Nanobody side chains at a helix-and-loop site on a DUF1364 family protein

This site on a DUF1364 family protein poses a mixed chemical problem. Its helices and loops set alanine, valine and methionine among glutamates and arginines, so a nanobody has to cover nonpolar surface while leaving the nearby charges with either water or a partner. All structures and outcomes here are model predictions, untested by experiment.

Target sequence: MMLKAPVYRSSRWLAAVRSLECCVMCGRYGVQAAHRNEGKGMARKVDDCLTAALCPDCHREIDNGHGLTREERRQRMDAAIIETIAQLARRGLIRVE

Starting nanobody: EVQLVESGGGVVQPGGSLRLSCAASGFTSNRGFAYWYRQAAGIERELIASITYSGITLYVDSVKGRFTISRDNSENTMYLQMNSLRAEDTGLYYCARYSYELSPSGGDDGTSKAYWGQGTLVTVSS

The two are predicted to dock like this:
Amino acid sequence: MMLKAPVYRSSRWLAAVRSLECCVMCGRYGVQAAHRNEGKGMARKVDDCLTAALCPDCHREIDNGHGLTREERRQRMDAAIIETIAQLARRGLIRVE
Amino acid sequence: EVQLVESGGGVVQPGGSLRLSCAASGFTSNRGFAYWYRQAAGIERELIASITYSGITLYVDSVKGRFTISRDNSENTMYLQMNSLRAEDTGLYYCARYSYELSPSGGDDGTSKAYWGQGTLVTVSS
């Protein structure tokens, strides 16, 4: 029997992502904390730390981006998440204790 | 008013190198993702590389290891270093930026979208 790892949940993390204000993809003011898309099949909850500061337009573009393969869209979401984490750290919103 | 201007294209022999530049102006923000696309005759334009503001890069398989995208945020400029060029790399190379710009009317009727340069031609031939 395999134990499921608990999902990381933090309203403070999501609030910090939203406080970045500007979309990491297009620069537009007004962002959602967009969770990593795990794809189809199972309804899985994604860790709150795996979120990107994206405006609604860019979020839809990553989900349904014209002219991109599924792998390319995944890579763009992952780049957006990494960029978001970098900005959180640079602003002192996350740090190692 | 937003403008992207590519330069650095030219004719080069197989195995050669070129460095493309893309100067951006008129954008409200330089913080978005930036891209290089290419278009060969008879083929749809394809994304080949992208870069985030902090310098995280993505490449399609056909150019990995040969092309390097970079950006200079202080000059609002992006580059594509192309090495080990092949005949199939021949095409028109466009820089693009995904950005939000308000409509001339000023309200919320703008959308985030890709903005394109005019392209710079790269020809790889013997």
């Amino acid at each position: 029997m395999m134990l499921k790892a608990p999902v990381y949940r933090s309203s403070r993390w999501l609030a910090a992502v939203r406080s970045l204000e500007c979309c990491v993809m297009c620069g537009r003011y007004g962002v959602q904390a967009a969770h990593r898309n795990e794809g189809k099949g199972m309804a899985r909850k994604v860790d709150d730390c795996l979120t990107a500061a994206l405006c609604p337009d860019c979020h839809r573009e990553i989900d349904n981006g014209h002219g991109l393969t599924r792998e390319e869209r995944r890579q763009r979401m992952d780049a957006a998440i990494i960029e978001t984490i970098a900005q959180l750290a640079r602003r002192g919103l996350i740090r190692v204790e | 008013e937003v403008q992207l201007v590519e330069s650095g294209g030219g004719v080069v022999q197989p195995g050669g190198s070129l460095r493309l530049s893309c100067a951006a102006s008129g954008f409200t923000s330089n913080r978005g993702f930036a891209y290089w696309y290419r278009q060969a005759a008879g083929i749809e334009r394809e994304l080949i590389a992208s870069i985030t503001y902090s310098g995280i890069t993505l490449y399609v398989d056909s150019v990995k290891g040969r092309f390097t995208i970079s950006r200079d945020n202080s000059e609002n400029t992006m580059y594509l270093q192309m090495n080990s060029l092949r005949a199939e790399d021949t095409g028109l190379y466009y820089c693009a930026r995904y950005s939000y710009e308000l409509s001339p009317s000023g309200g919320d009727d703008g959308t985030s979208k890709a903005y394109w340069g005019q392209g710079t031609l790269v020809t790889v031939s013997s």

Each replacement is made in the working design, the best nanobody so far, and is judged against it.

L58->F is expected to enhance affinity and enters the working design. Both side chains at this CDR2 position lie against target Q75 and A79. The partners are unchanged, so the gain may come from a broad ring covering them more fully.

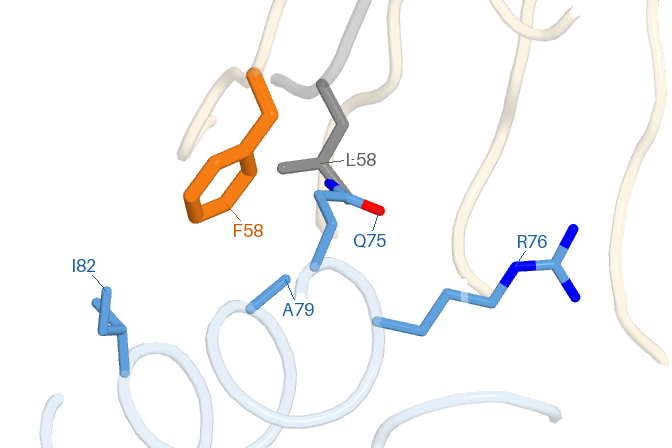
L58->F near target Q75 and A79, with the old side chain gray, the new one orange and target residues blue. Throughout, dashed lines are the polar contacts of just the one model drawn; the discussion ignores those that don't recur across predictions.

T52->V, also in CDR2, is predicted to bind worse. Valine keeps the contacts with target A79 and E83 but has no hydroxyl to hydrogen-bond with E83, and binder S54 loses its bond to target R90. Despite a new backbone bond from binder Y100 to target C26, similar shape seems a poor substitute for polarity.

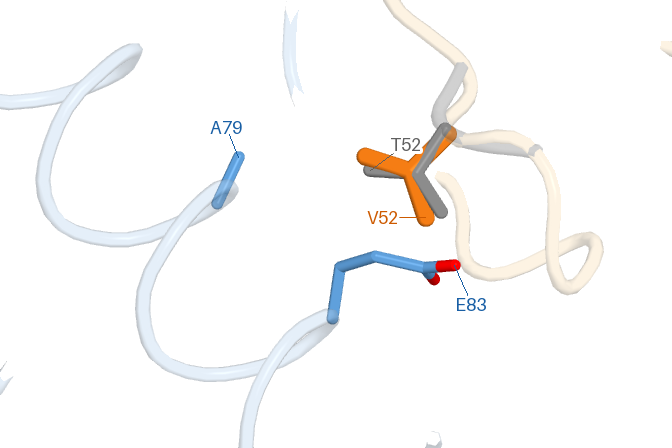
T52->V beside target A79 and E83.

S29->Y/Y100->L scores far below the working design. Beforehand, S29 in CDR1 grazes target G27, while Y100 in CDR3 rests on target G27 and R28. The variant cannot be placed reliably, so its contacts are unknown, and neither replacement can be singled out.

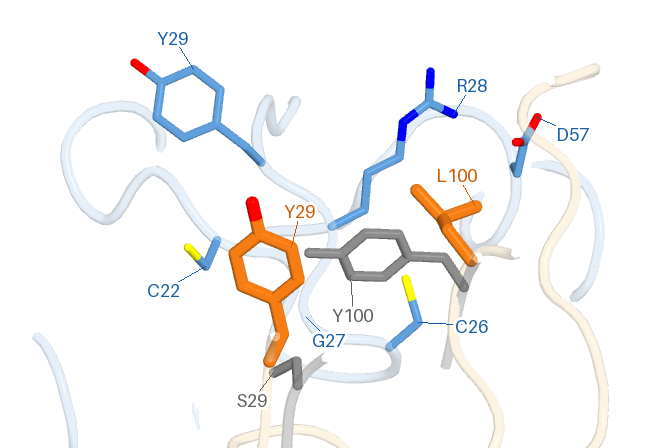
S29->Y/Y100->L near target C26, G27 and R28.

S29->L alone is expected to reduce affinity sharply, and again the binding position is uncertain. The serine's faint contact with target G27 does not explain so large an effect. Perhaps CDR1 needs a small or polar residue here to hold its shape.

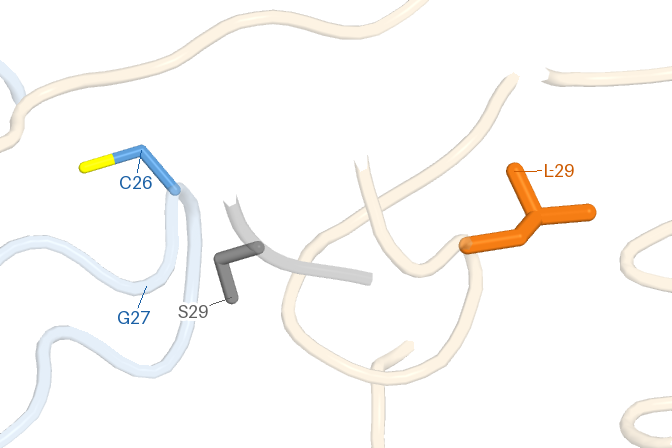
S29->L near target C26 and G27, with the variant overlaid on the earlier pose.

The CDR2 pair S54->D/F58->S is predicted to be very damaging. S54 hydrogen-bonds to target E83 and R90. Aspartate keeps a backbone bond to E83 and forms a salt bridge with R90, but brings its negative charge close to that of E83. Serine at 58 gives up target A79 and only brushes Q75. Repulsion and lost packing could both contribute.

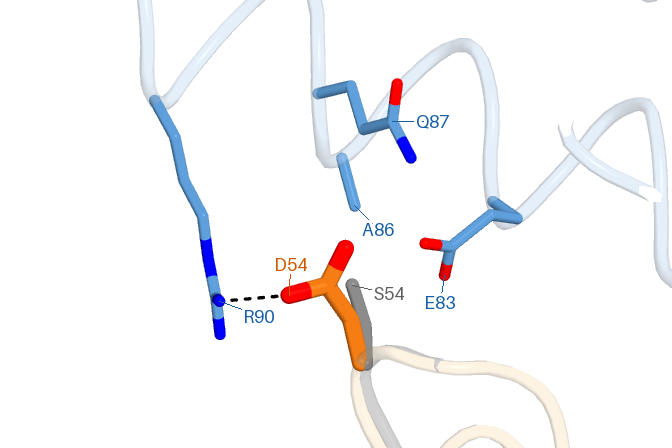
S54->D with target E83, Q87 and R90.

Y53->N/D109->L is predicted to bind better and becomes the working design. CDR2 position 53 only skims target E83 with either residue, and CDR3 position 109 has no lasting target contact before or after. Elsewhere, framework Y37 gains packing and a hydrogen bond with target E72, binder R31 no longer sits near the like-charged target R91, and binder F58 loses target A79. The benefit may be indirect and cannot be assigned to one replacement.

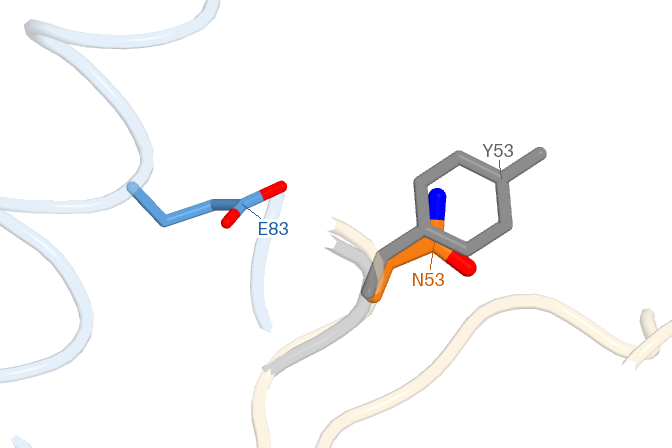
Y53->N next to target E83.

F58->L/S112->A is expected to hurt considerably. Leucine still meets target Q75. In CDR3, alanine keeps the serine's contact with target C26 and its backbone bond to target D57, but no longer nestles against D57. Leucine has already scored below phenylalanine at 58, so the alanine's share of the loss is unclear.

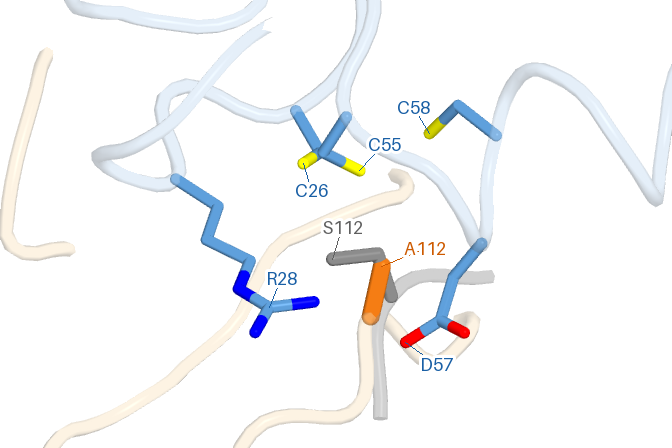
S112->A near target C26 and D57.

With Y98->W/S99->W in CDR3, the nanobody is predicted to bind much worse. Y98 lies against target M25, C26, E61 and R76 and hydrogen-bonds to the last two. Tryptophan loses those bonds and the R76 contact. W99 presses more closely on target C26 than serine does, while binder Y37 lets go of target E72 and binder F33 of target E83. The bulkier rings may disturb a closely fitted polar network.

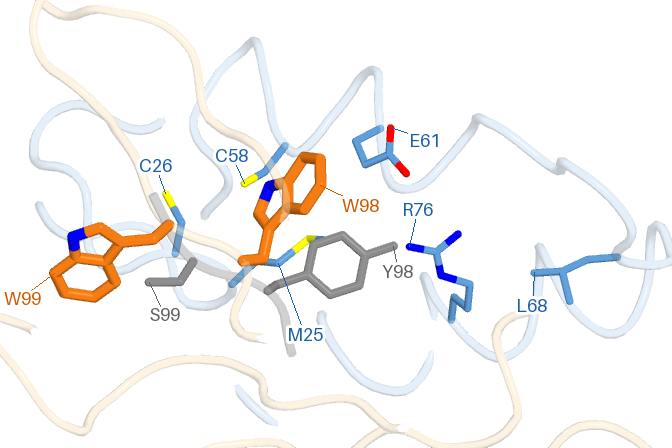
Y98->W/S99->W among target M25, C26, E61 and R76.

F33->P in CDR1 scores far below the working design. F33 spans target V24, M25, A79, A80 and E83, and its backbone hydrogen-bonds to that of M25. The proline variant sits differently, with residue 33 against target L20 and E21. Proline lacks both the aromatic ring and a backbone NH, and either loss could unseat the loop.

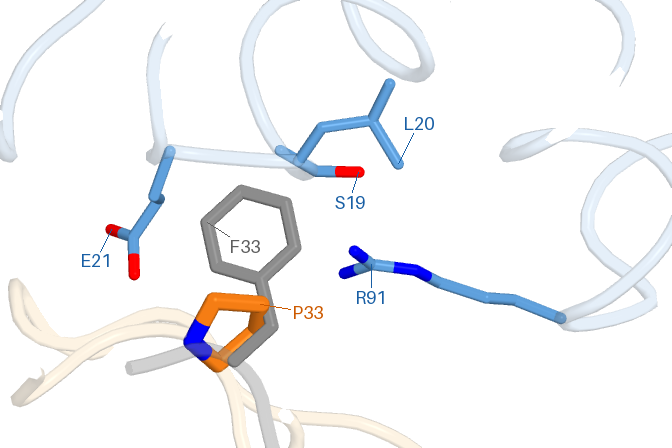
F33->P near target L20 and E21, with the old binder overlaid on the new pose.

Y35->R/Y98->D is expected to reduce affinity greatly. Both tyrosines, in CDR1 and CDR3, contact target R76, and no dependable arrangement emerges for the variant. In the old pose, arginine would lie near target R76 and aspartate near target E61, so like charges might compound the loss of the rings.

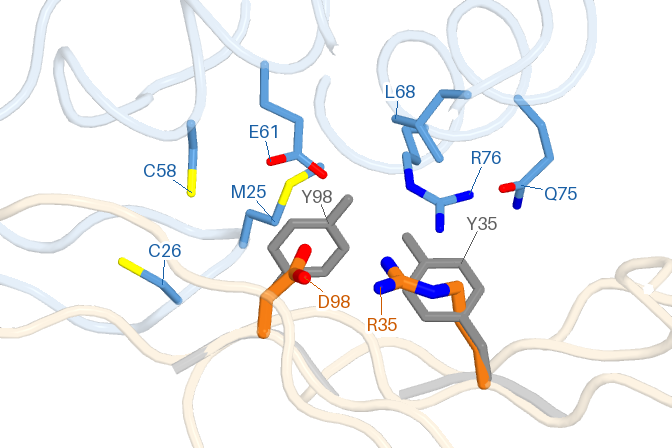
Y35->R/Y98->D near target E61 and R76, with the variant overlaid on the earlier pose.

F33->G is predicted to be highly damaging. The nanobody again sits differently, and the phenylalanine's contacts give way to a backbone bond with target E21. Glycine has the NH that proline lacks, which points to the missing ring as the shared cause, although both residues also alter backbone flexibility.

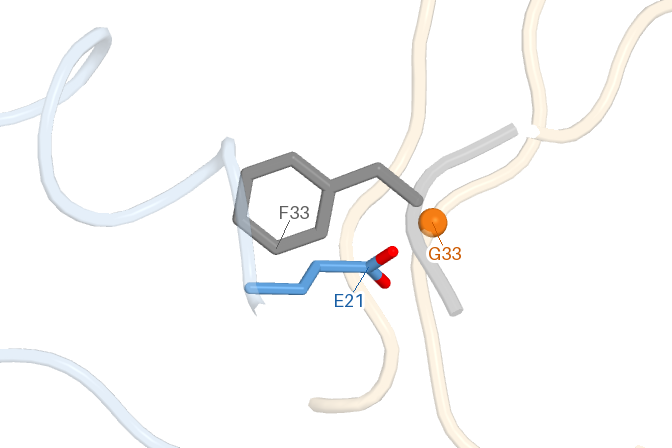
F33->G beside target E21, with the old binder overlaid on the new pose.

Y100->I is expected to hurt. Tyrosine lies along target C26, G27 and R28, whereas isoleucine reaches only R28. Binder F58 and T111 gain contacts, but binder Y37, S50 and Y98 lose some. A flat ring probably covers this target loop better than a branched chain does.

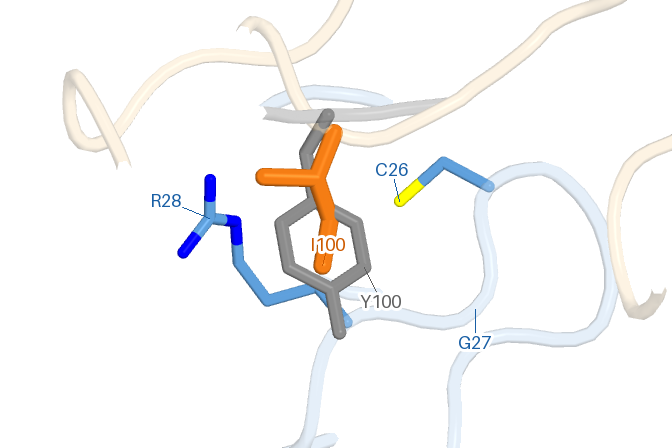
Y100->I along target C26, G27 and R28.

N53->Y/A114->L scores above the working design and is carried forward. The restored tyrosine, like asparagine, hardly reaches target E83. Leucine in CDR3 makes a glancing contact with target R76, where alanine has no steady partner, and binder I56 gains contact with target E83. Extra coverage at the rim may help, but these small changes do not clearly explain the gain.

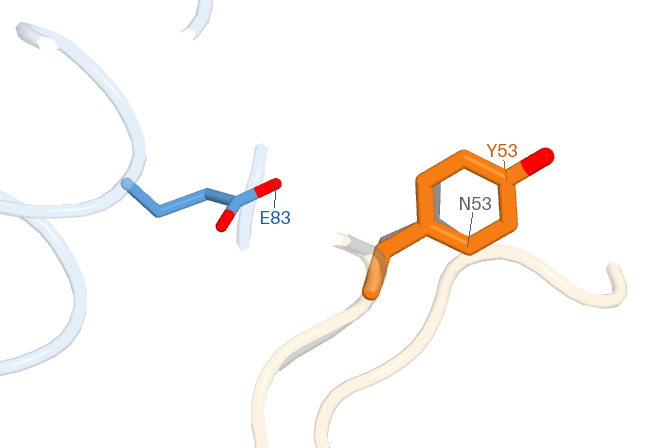
N53->Y next to target E83.

Y98->A is predicted to bind far worse. Alanine keeps none of the tyrosine's contacts with target M25, C26, E61 and R76, the nanobody shifts, and binder Y37 loses its bond to target E72. This design isolates position 98 and suggests that the tyrosine anchors the pose, though it does not separate the roles of ring and hydroxyl.

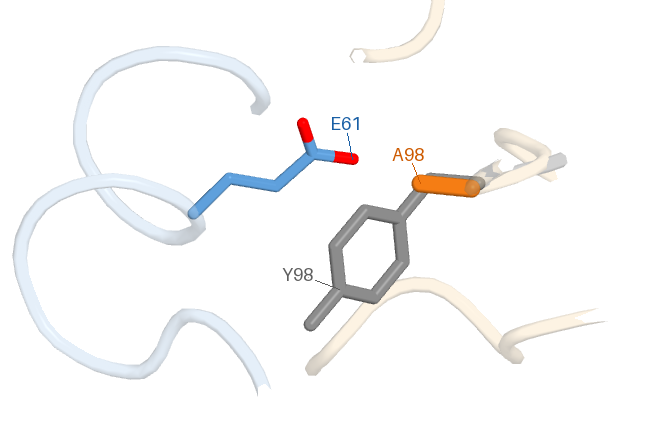
Y98->A near target E61, with the old binder overlaid on the new pose.

In CDR1, G32->V/F33->Y is expected to reduce affinity steeply. Valine fits more closely than glycine against target M25 and C26. Tyrosine keeps most of the phenylalanine's contacts and adds hydrogen bonds to the backbone of target R76, A79 and A80, while binder S112 loses its packing with target D57. The mostly richer contacts do not explain the result. Burying a hydroxyl may be costly, or the loop may need glycine's flexibility.

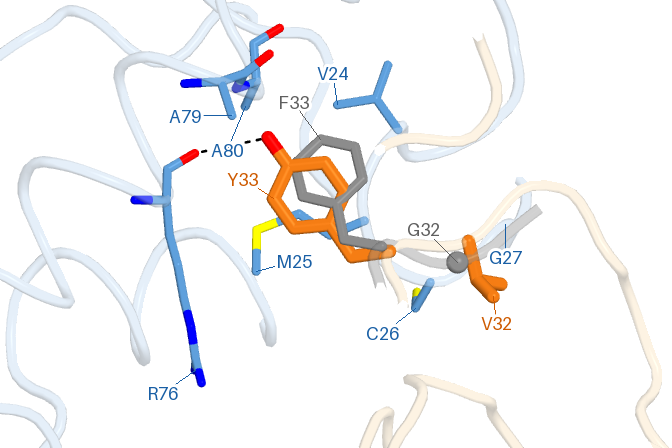
G32->V/F33->Y among target M25, C26, R76, A79 and A80.

T111->R in CDR3 is predicted to be tolerated, scoring about level with the working design, and is not kept. Both residues only graze target R28 and D57, so the added charge probably stays mostly in water.

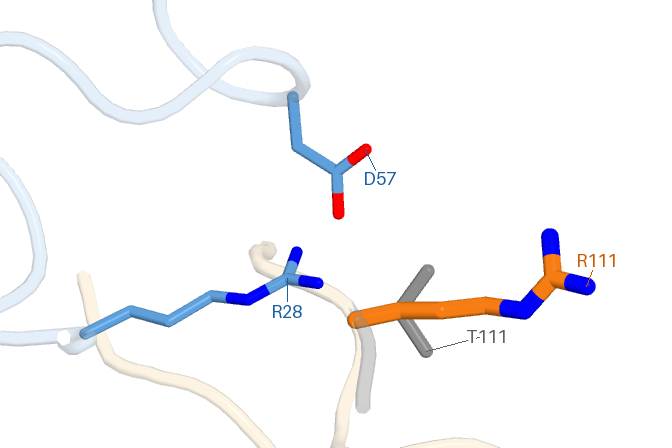
T111->R near target R28 and D57.

The best design overall is the one produced by N53->Y/A114->L. It differs from the start by L58->F/D109->L/A114->L and is predicted to bind far better, with a confidently modelled interface.

Final nanobody: EVQLVESGGGVVQPGGSLRLSCAASGFTSNRGFAYWYRQAAGIERELIASITYSGITFYVDSVKGRFTISRDNSENTMYLQMNSLRAEDTGLYYCARYSYELSPSGGDLGTSKLYWGQGTLVTVSS

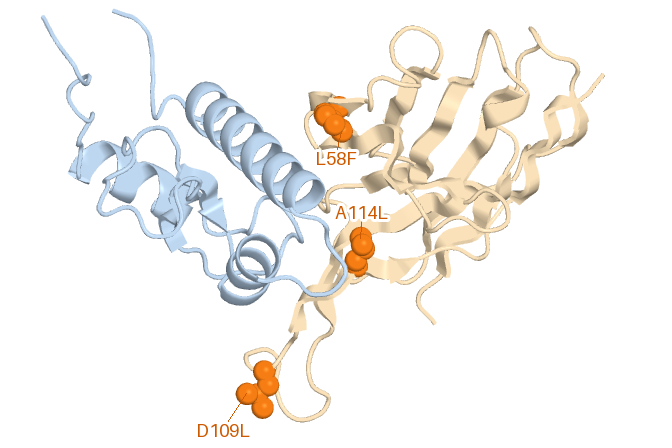
The final complex, with the target pale blue, the binder pale orange and side chains that differ from the start as orange spheres.

For this target, the predictions favor an interface carried by aromatic side chains. On the binder, that means phenylalanine at 33 for the nonpolar patch of target V24, M25, A79 and A80, tyrosine at 98 to bond with target E61 and R76, tyrosine at 100 along the target loop from C26 to R28, and phenylalanine at 58 against target Q75. They also favor hydroxyls facing the charges, with binder T52 and S54 at target E83 and binder Y37 at target E72, although of these only T52 is varied alone. Leucines at binder 109 and 114 belong to improved designs, but neither is isolated.

The predictions disfavor removing the rings at binder 33, 98 or 100, losing the hydroxyl at 52, and putting a bulky residue at 29. Paired replacements also argue, less directly, against an acid beside target E83 and against enlarging binder positions 32 and 33 or 98 and 99, even where that adds contacts.